The target is a MORN repeat variant from Streptomyces.

Target sequence: MTSPKRIDIDDPEVDMDGGGNLSYKGEPFTGEVAEYAGDSLISLDEYADGVLHGKSQEWHLNGTLSSAGRAKHGHPVGTWKQWHPNGSIASERVFAAAGRTMLSDRAWDENGNLTREWQRNTD

Starting nanobody, numbered sequentially rather than by an antibody scheme: QLQLVESGGGLVQAGGSMRLSCAASGSFVFSPRGWHRQAPGKQRELVAAIARDSAMYDDSVKGRFTISRDNTKNTVYLQMNSLKVEDTAVYYCARFRFFGSPELLYWGQGTQVTVSS

The predicted pose of the binder on its target:
């Protein structure tokens, strides 16, 4: 059976268990899962075998990108960026390639002033 | 981006009940939402989450807490029964992207729940 490349999370054939595992028509889903608020796309996430895996994106209701990063086996990996509604960078977080250990975190206000900075001690 | 507002906390005697509400502003959405709590001196921990119709509970609250949602009000509820002193914490509503990775969740201000013996 050929699965669609993208499904709407509100599709009645979509089911999600308490651990976030997603199925479509009873099968673990592989592809993109979209969420809308009205006609506005607010999130788009890649899944593999029912688990978040690949690109992950969110948008503010005004249509600007609010979050972007990648997931592996249901956990964030690598660099994750978030933006204020005006489009300026709000945060940059880096996660370890294995597991969901955060290695660093930086945040900025809407005027570009650094408001938070932290790095994990590697000693 | 949704704004989340928690309400319903307060002081209650052990064995009592309380209902927390998490209202989301803006458009109706089905994304997973739920509750974390943080007790004094402890890390924030997941309490309950609800996706479409599937709910997940921490073992310490199973059978006592029920999470539900009213999509017409864009609101998620946490009904807490048989409350114990150990349930004392600030309860935070969140929109979930990753179960078990709260650093990427959007948090409200929290609502204090205090259970007295």
């Amino acid at each position: 059976m050929t699965s669609p490349k993208r499904i709407d999370i509100d599709d009645p054939e979509v089911d999600m268990d308490g651990g976030g595992n997603l199925s479509y028509k009873g099968e673990p889903f592989t592809g993109e899962v979209a969420e809308y608020a009205g006609d506005s796309l607010i999130s788009l996430d890649e899944y593999a075998d029912g688990v978040l895996h690949g690109k992950s994106q969110e948008w503010h209701l005004n249509g600007t990108l609010s979050s972007a990063g990648r997931a592996k086996h249901g956990h964030p990996v690598g660099t994750w960026k978030q933006w204020h509604p005006n489009g300026s960078i709000a945060s940059e977080r880096v996660f370890a390639a294995a597991g969901r250990t955060m290695l660093s975190d930086r945040a900025w206000d809407e005027n570009g002033n650094l408001t938070r900075e932290w790095q994990r001690n590697t000693d | 981006q949704l704004q989340l507002v928690e309400s319903g906390g307060g002081l209650v005697q052990a064995g009592g009940s309380m209902r927390l509400s998490c209202a989301a502003s803006g458009s109706f959405v089905f994304s997973p939402r739920g509750w974390h709590r943080q007790a004094p001196g402890k890390q924030r921990e997941l309490v309950a989450a609800i996706a479409r119709d599937s709910a997940m509970y921490d073992d310490s609250v199973k059978g006592r807490f029920t999470i539900s949602r009213d999509n017409t009000k864009n609101t998620v509820y946490l009904q807490m029964n048989s409350l114990k002193v150990e349930d004392t914490a600030v309860y935070y509503c969140a929109r979930f992207r990753f179960f078990g990775s709260p650093e990427l969740l959007y948090w409200g201000q929290g609502t204090q729940v205090t259970v007295s013996s």

Every structure described here, like every gain, loss or tie in binding, is computed rather than measured.

## Step 1: R52V, S54A, A55T

With R52V, S54A and A55T in CDR2, the binder is predicted to bind more weakly than the starting design. The loop gives up a positive charge and gains branched side chains. Neither design has a reliable placement on the target, so contacts cannot explain the drop. The starting design remains the template.

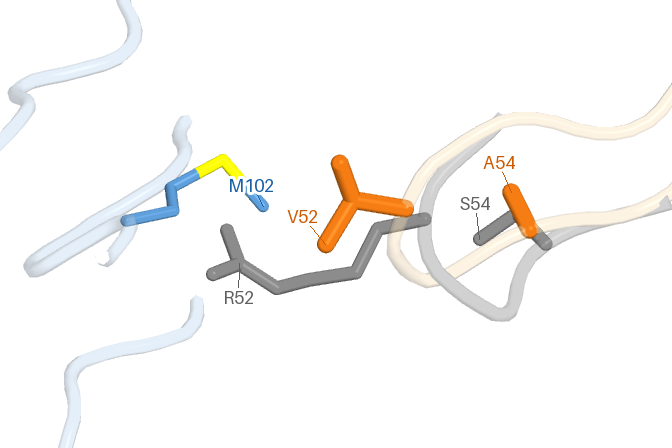
R52V and S54A near target Met102, with the old binder overlaid on the new pose, old side chains in gray, new ones in orange and target residues in blue. Throughout, dashed lines are the polar contacts of just the one model drawn; the text goes by what most predictions agree on, which may be fewer bonds.

## Step 2: F30H, P32M, Y106Q

F30H and P32M in CDR1, together with Y106Q in CDR3, leave predicted binding about the same. Aromatic side chains become more polar and a rigid proline becomes flexible, but the binding mode is still unresolved. The substitutions are dropped.

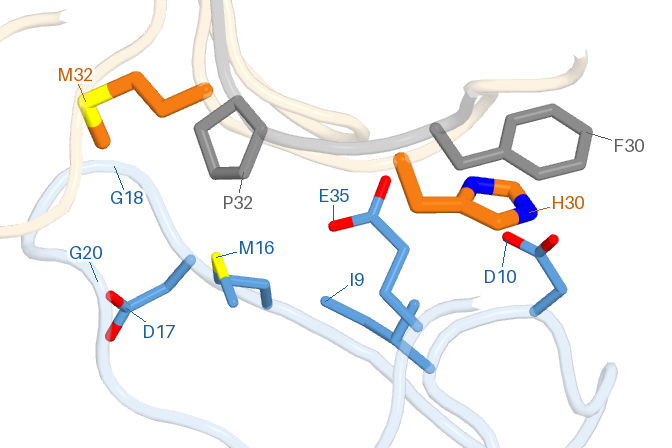
F30H and P32M, with target Ile9, Asp10, Met16 and Asp17.

## Step 3: R52T, R97E, F99T

Combining R52T in CDR2 with R97E and F99T in CDR3 weakens predicted binding. The binder becomes more negative, which may suit this acidic target poorly, although there is no dependable structure to support that reading. The template stays.

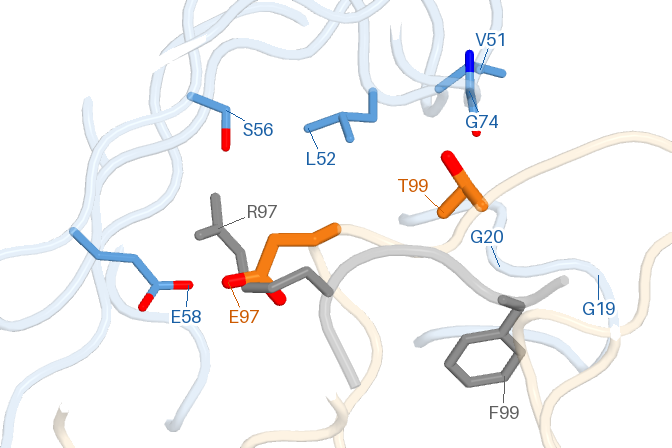
R97E and F99T, with target Gly19, Leu52, Ser56 and Glu58.

## Step 4: G100Y

The CDR3 substitution G100Y is predicted to bind more tightly and becomes the template. The binder now takes a defined position, yet its Tyr100 only grazes target His75, which seems too little to explain the gain. Replacing a flexible glycine may instead steady the loop.

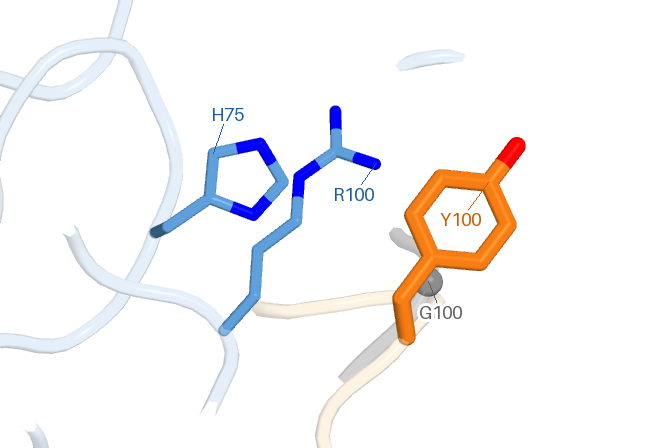
G100Y, with target His75 and Arg100.

## Step 5: F30Y

F30Y in CDR1 is predicted to bind more weakly and is not kept. The template's Phe30 rests against target Asp10, whereas the variant cannot be placed with confidence. The only addition is a hydroxyl, which may be costly to accommodate here.

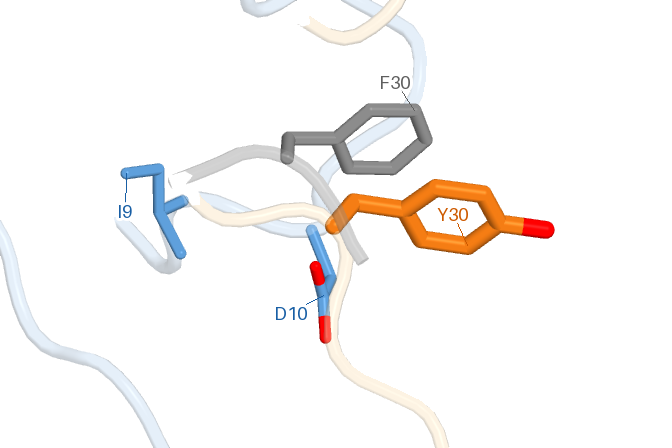
F30Y, with target Ile9 and Asp10.

## Step 6: R95Y, R97H, Y100L, Y106T

A CDR3 carrying R95Y, R97H, Y100L and Y106T is predicted to bind much more weakly. In the template, Arg95 forms salt bridges with target Glu35 and Glu58, and Arg97 with target Asp45 and Glu58. Binder Tyr106 hydrogen bonds to the backbone of target Ser66, while Tyr100 makes only light contact.

The variant has no clear binding mode and is discarded. Removing positive charge opposite an acidic patch is a likely cause, but the substitutions cannot be separated.

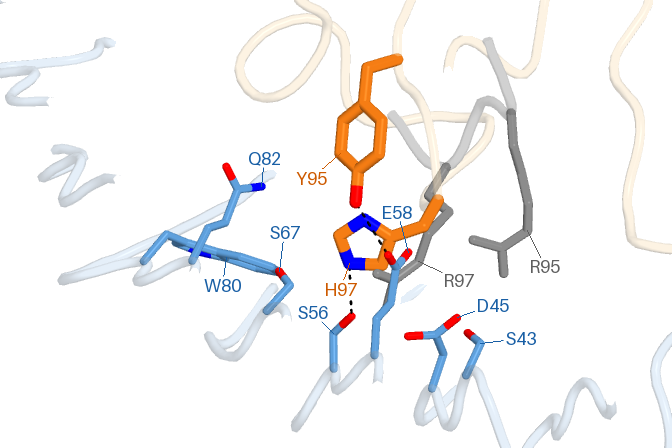
R97H and R95Y, with target Ser43, Asp45, Ser56 and Glu58.

## Step 7: R52V

On its own, R52V in CDR2 makes predicted binding much weaker. The template's Arg52 forms a salt bridge with target Asp15 and a hydrogen bond to the backbone of target Val14. A valine side chain can supply neither, and the binder's placement becomes uncertain. This template, which is retained, appears to depend on the arginine.

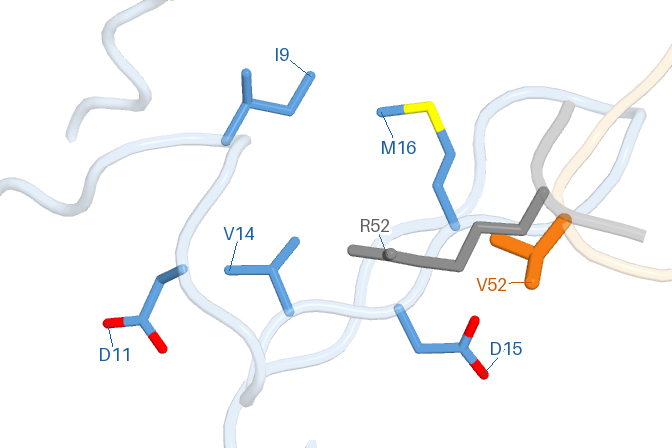
R52V, with the variant overlaid on the earlier pose beside target Val14, Asp15 and Met16.

## Step 8: F30R, S31H, R97Y

With F30R and S31H in CDR1 and R97Y in CDR3, the design is predicted to bind more weakly. The substitutions replace the ring lying on target Asp10, the serine bonded to target Glu35 and the arginine paired with target Asp45 and Glu58. No trustworthy pose remains, and any of these changes could be responsible. The template is unchanged.

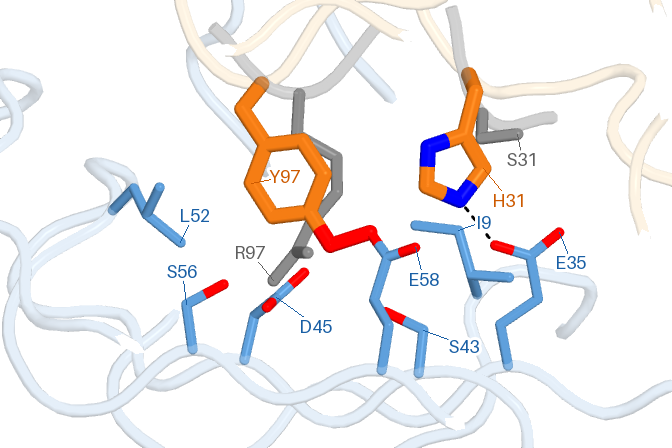
R97Y and S31H, with target Glu35, Asp45, Ser56 and Glu58.

## Step 9: A51L, R52V, E103A, L105A

A51L and R52V in CDR2, joined by E103A and L105A in CDR3, are predicted to tighten binding, and all enter the template. Binder Ala51 lay against target Asp17, whereas Leu51 meets target Met16. Binder Val52 gives up the arginine's polar bonds and settles against target Met16 and Asp17. In CDR3, Ala103 keeps the backbone hydrogen bond to target Arg93, and position 105 has no lasting contact before or after.

CDR1 also adjusts: Phe30 moves from target Asp10 to the nonpolar Ile9 and Val14, Ser27 bonds to target Asp10, and Pro32 leaves target Met16. R52V was harmful alone, so its effect seems to depend on its partners, perhaps because together they allow this more hydrophobic arrangement.

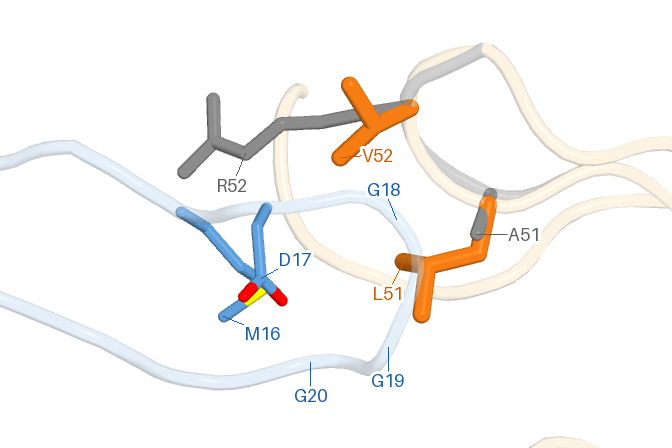
R52V and A51L, with the old binder overlaid on the new pose beside target Met16, Asp17 and Gly18.

## Step 10: A103M

Predicted binding with A103M in CDR3 is essentially unchanged, so alanine stays. Methionine only brushes target Arg93 and Met102, in place of alanine's backbone bond to Arg93, while binder Ser101 gains contact with target Pro76. These changes may cancel out.

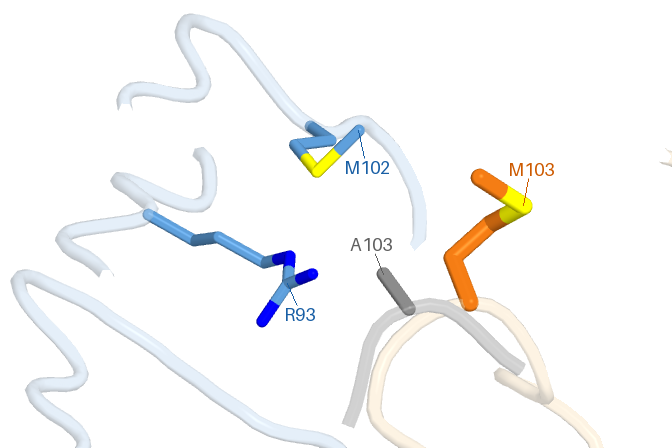
A103M, with target Arg93 and Met102.

## Step 11: F28I, S54A, R97K

The variant with F28I in CDR1, S54A in CDR2 and R97K in CDR3 is predicted to bind more tightly and becomes the template. Binder Lys97 preserves the salt bridges to target Asp45 and Glu58, hydrogen bonds to target Ser43 instead of Ser56, and adds packing against target Leu52.

Binder Ala54 sits on target Gly18 as serine did, position 28 loses a faint contact with target Glu35, and binder Ser101 reaches target Pro76. Lysine may fit the acidic patch better, but it is not tested alone.

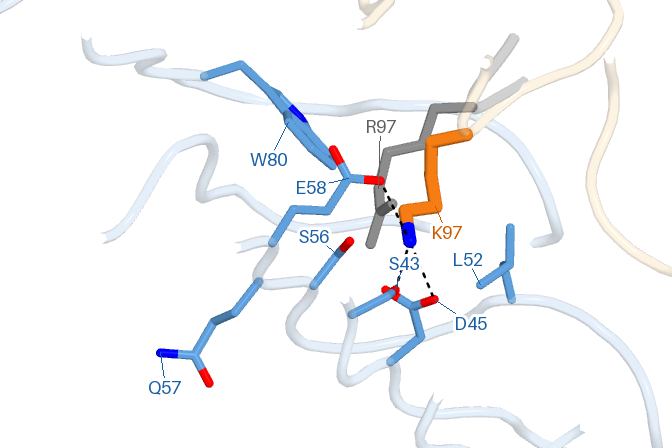
R97K, with target Ser43, Asp45, Leu52 and Glu58.

## Step 12: F98Y

F98Y in CDR3 is predicted to bind much more weakly and is rejected. The template's Phe98 occupies a pocket formed by target Leu52, Ala71, Gly74, His75, Pro76 and Trp80. With tyrosine, the complex is no longer well defined. The largely nonpolar pocket probably lacks either room or a bonding partner for the hydroxyl.

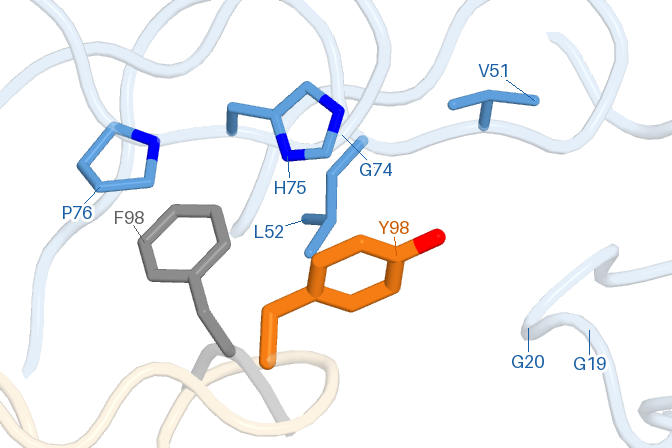
F98Y, with target Leu52, Gly74, His75 and Pro76.

## Step 13: F30Y, S31Y, V52R

Introducing F30Y and S31Y in CDR1 with V52R in CDR2 sharply weakens predicted binding. Binder Tyr30 holds on to target Ile9 and Met16 but loses Val14 and Asp15. Binder Tyr31 gains a hydrogen bond to target Asp45, and Arg52 regains its salt bridge to target Asp15.

Meanwhile, binder Ala54 leaves target Gly18 and Lys97 leaves target Leu52. The new polar bonds apparently fail to repay the lost packing, and the template stands.

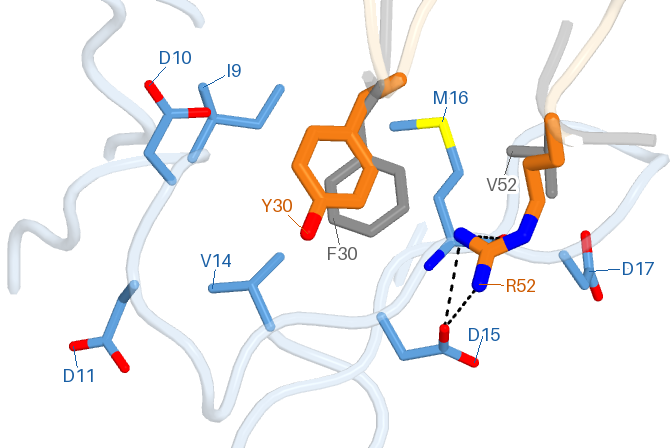
F30Y and V52R, with target Ile9, Val14, Asp15 and Met16.

## Step 14: F30Y, L51V, A54G, P102S

With F30Y in CDR1, L51V and A54G in CDR2 and P102S in CDR3, the binder is predicted to bind much more weakly. It shifts on the target, and its Tyr30 keeps target Ile9 but trades the Val14 to Met16 stretch for hydrogen bonds to target Asp45 and Tyr47.

The smaller Val51 and Gly54 lose target Met16 and Gly18, respectively, while binder position 102 stays out of steady contact. Thinner packing may explain the loss. Nothing is carried forward.

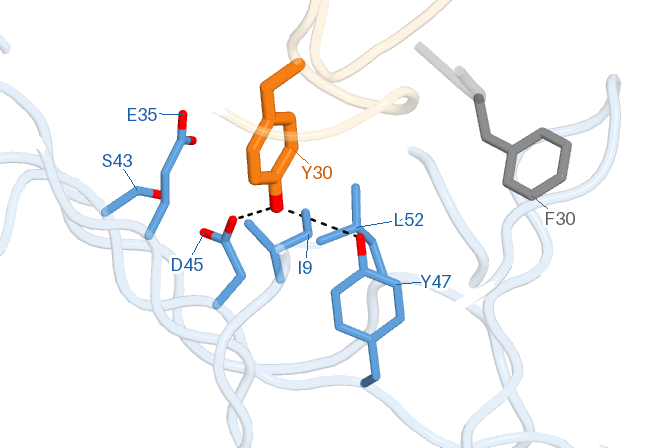
F30Y, with the old binder overlaid on the new pose beside target Ile9, Asp45 and Tyr47.

## Step 15: L51I, V52R, A103D

L51I and V52R in CDR2, plus A103D in CDR3, cause a large fall in predicted binding. Binder Ile51 still touches target Met16, and Asp103 keeps the backbone bond to target Arg93. However, the binder moves, leaving Arg52 skimming target Ile9 to Pro12 and Val14, and pulling Phe30 off target Ile9, Val14 and Asp15. The long arginine may disrupt the packing around the valine it replaces, though its effect is not isolated. The template is retained.

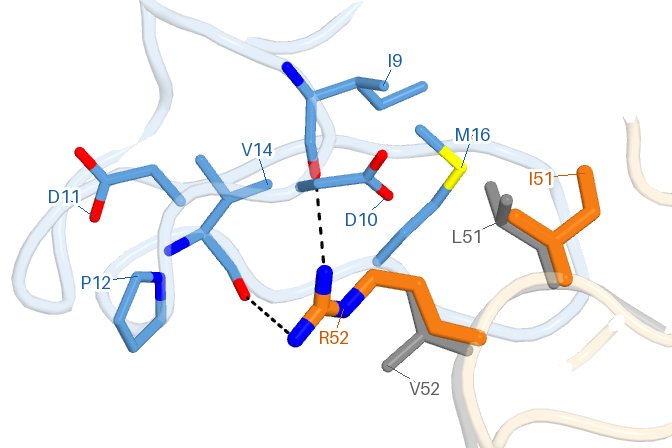
V52R and L51I, with the old binder overlaid on the new pose beside target Ile9, Asp10, Val14 and Met16.

## Step 16: V29K, R33M, F96G

With V29K and R33M in CDR1 and F96G in CDR3, the design is predicted to bind much more tightly and becomes the template. None of the new residues makes a persistent target contact, and of the old ones only Arg33 grazed target Glu35.

Elsewhere, the binder's framework Gln1 gains a backbone-to-backbone hydrogen bond with target Trp59 and rests on target Ser66. Binder Leu51 loses target Met16, and Arg95 loses its salt bridge to target Glu58. These contacts do not readily explain so large a gain, which may come from altered loop shape.

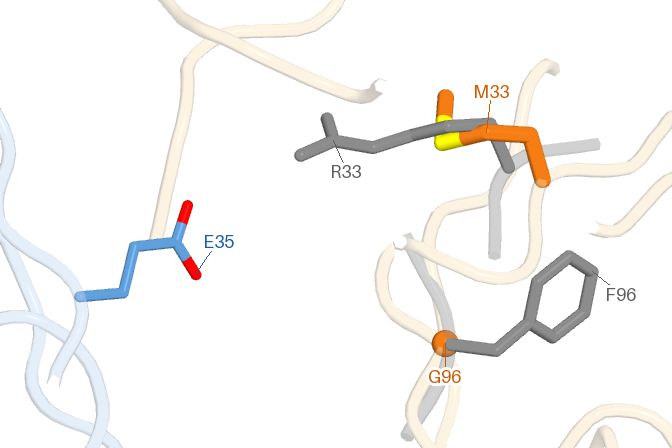
R33M and F96G, with target Glu35.

## Step 17: L104F

L104F in CDR3 is predicted to bind more weakly, so leucine stays. Either side chain lies against target Pro76, Trp80 and Phe95, but with phenylalanine the backbone hydrogen bond to target Gln82 disappears and binder Ser101 leaves target Pro76. The bulkier ring probably displaces the loop.

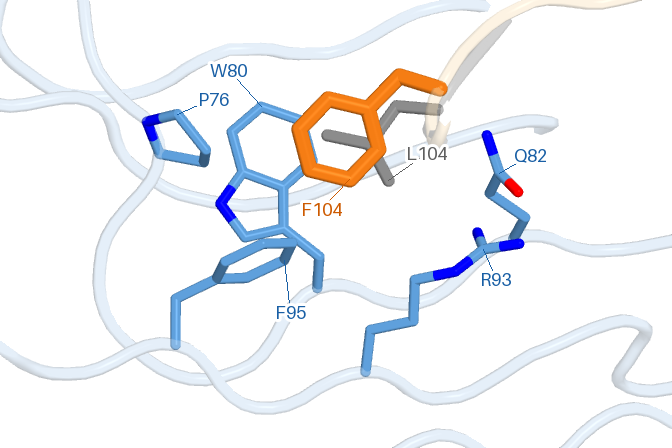
L104F, with target Pro76, Trp80, Gln82 and Phe95.

## Step 18: F98D

The CDR3 substitution F98D makes predicted binding much weaker and is not adopted. Aspartate forms a salt bridge with target Arg100 but abandons the pocket that phenylalanine filled. Binder Lys97 trades target Leu52 for Trp80, and binder Gln1 and Leu2 lose their packing on target Ser66 and Ile42. A charge pair seems a poor exchange for a buried ring.

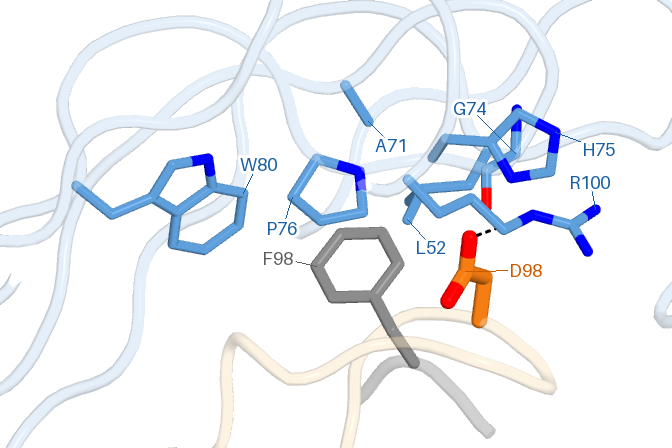
F98D, with target Leu52, Pro76, Trp80 and Arg100.

## The best design and what the predictions favor

The template from step 16 is the best overall and is predicted to bind much more tightly than the start, with a confidently modelled interface. It carries F28I, V29K, R33M, A51L, R52V, S54A, F96G, R97K, G100Y, E103A and L105A.

Final sequence: QLQLVESGGGLVQAGGSMRLSCAASGSIKFSPMGWHRQAPGKQRELVAAILVDAAMYDDSVKGRFTISRDNTKNTVYLQMNSLKVEDTAVYYCARGKFFYSPALAYWGQGTQVTVSS

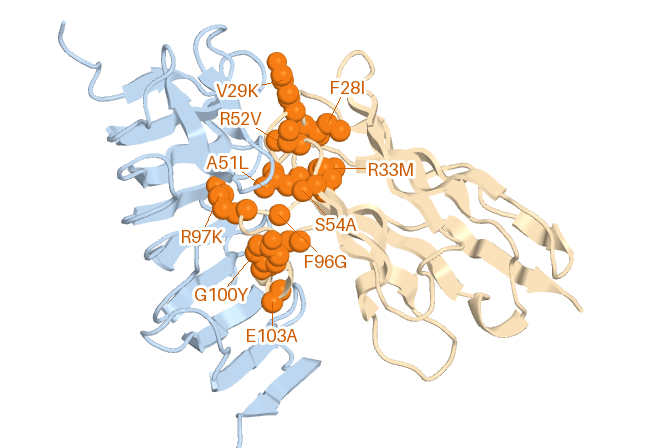
The whole final complex, with the target in pale blue, the binder in pale orange and side chains that differ from the start as orange spheres.

The predictions favor a CDR3 that combines close nonpolar fit with positive charge. Binder Phe98 fills the pocket around target Leu52, Pro76 and Trp80, while Leu104 covers target Pro76, Trp80 and Phe95. Single substitutions argue against tyrosine or aspartate at 98 and phenylalanine at 104. Binder Arg95 pairs with target Glu35, and Lys97 with target Asp45 and Glu58. Every variant removing either charge fares worse, though each includes other substitutions.

In CDR1 and CDR2, the predictions favor nonpolar packing against target Ile9 and Val14 to Gly18, using phenylalanine at 30, valine at 52 and a small residue such as alanine at 54. Tyrosine at 30 is consistently disfavored. Valine at 52 succeeds only in combination, so it is best kept with the substitutions that accompany it in step 9.

The modelled interface also uses backbone hydrogen bonds from binder Gln1, Ala103 and Leu104 to target Trp59, Arg93 and Gln82, respectively, and packing by binder Leu2 and Ser101. Finally, the predictions favor keeping binder Tyr100 and the group of Lys29, Met33 and Gly96 despite their scant contact, and disfavor new polar bonds made at the expense of nonpolar packing.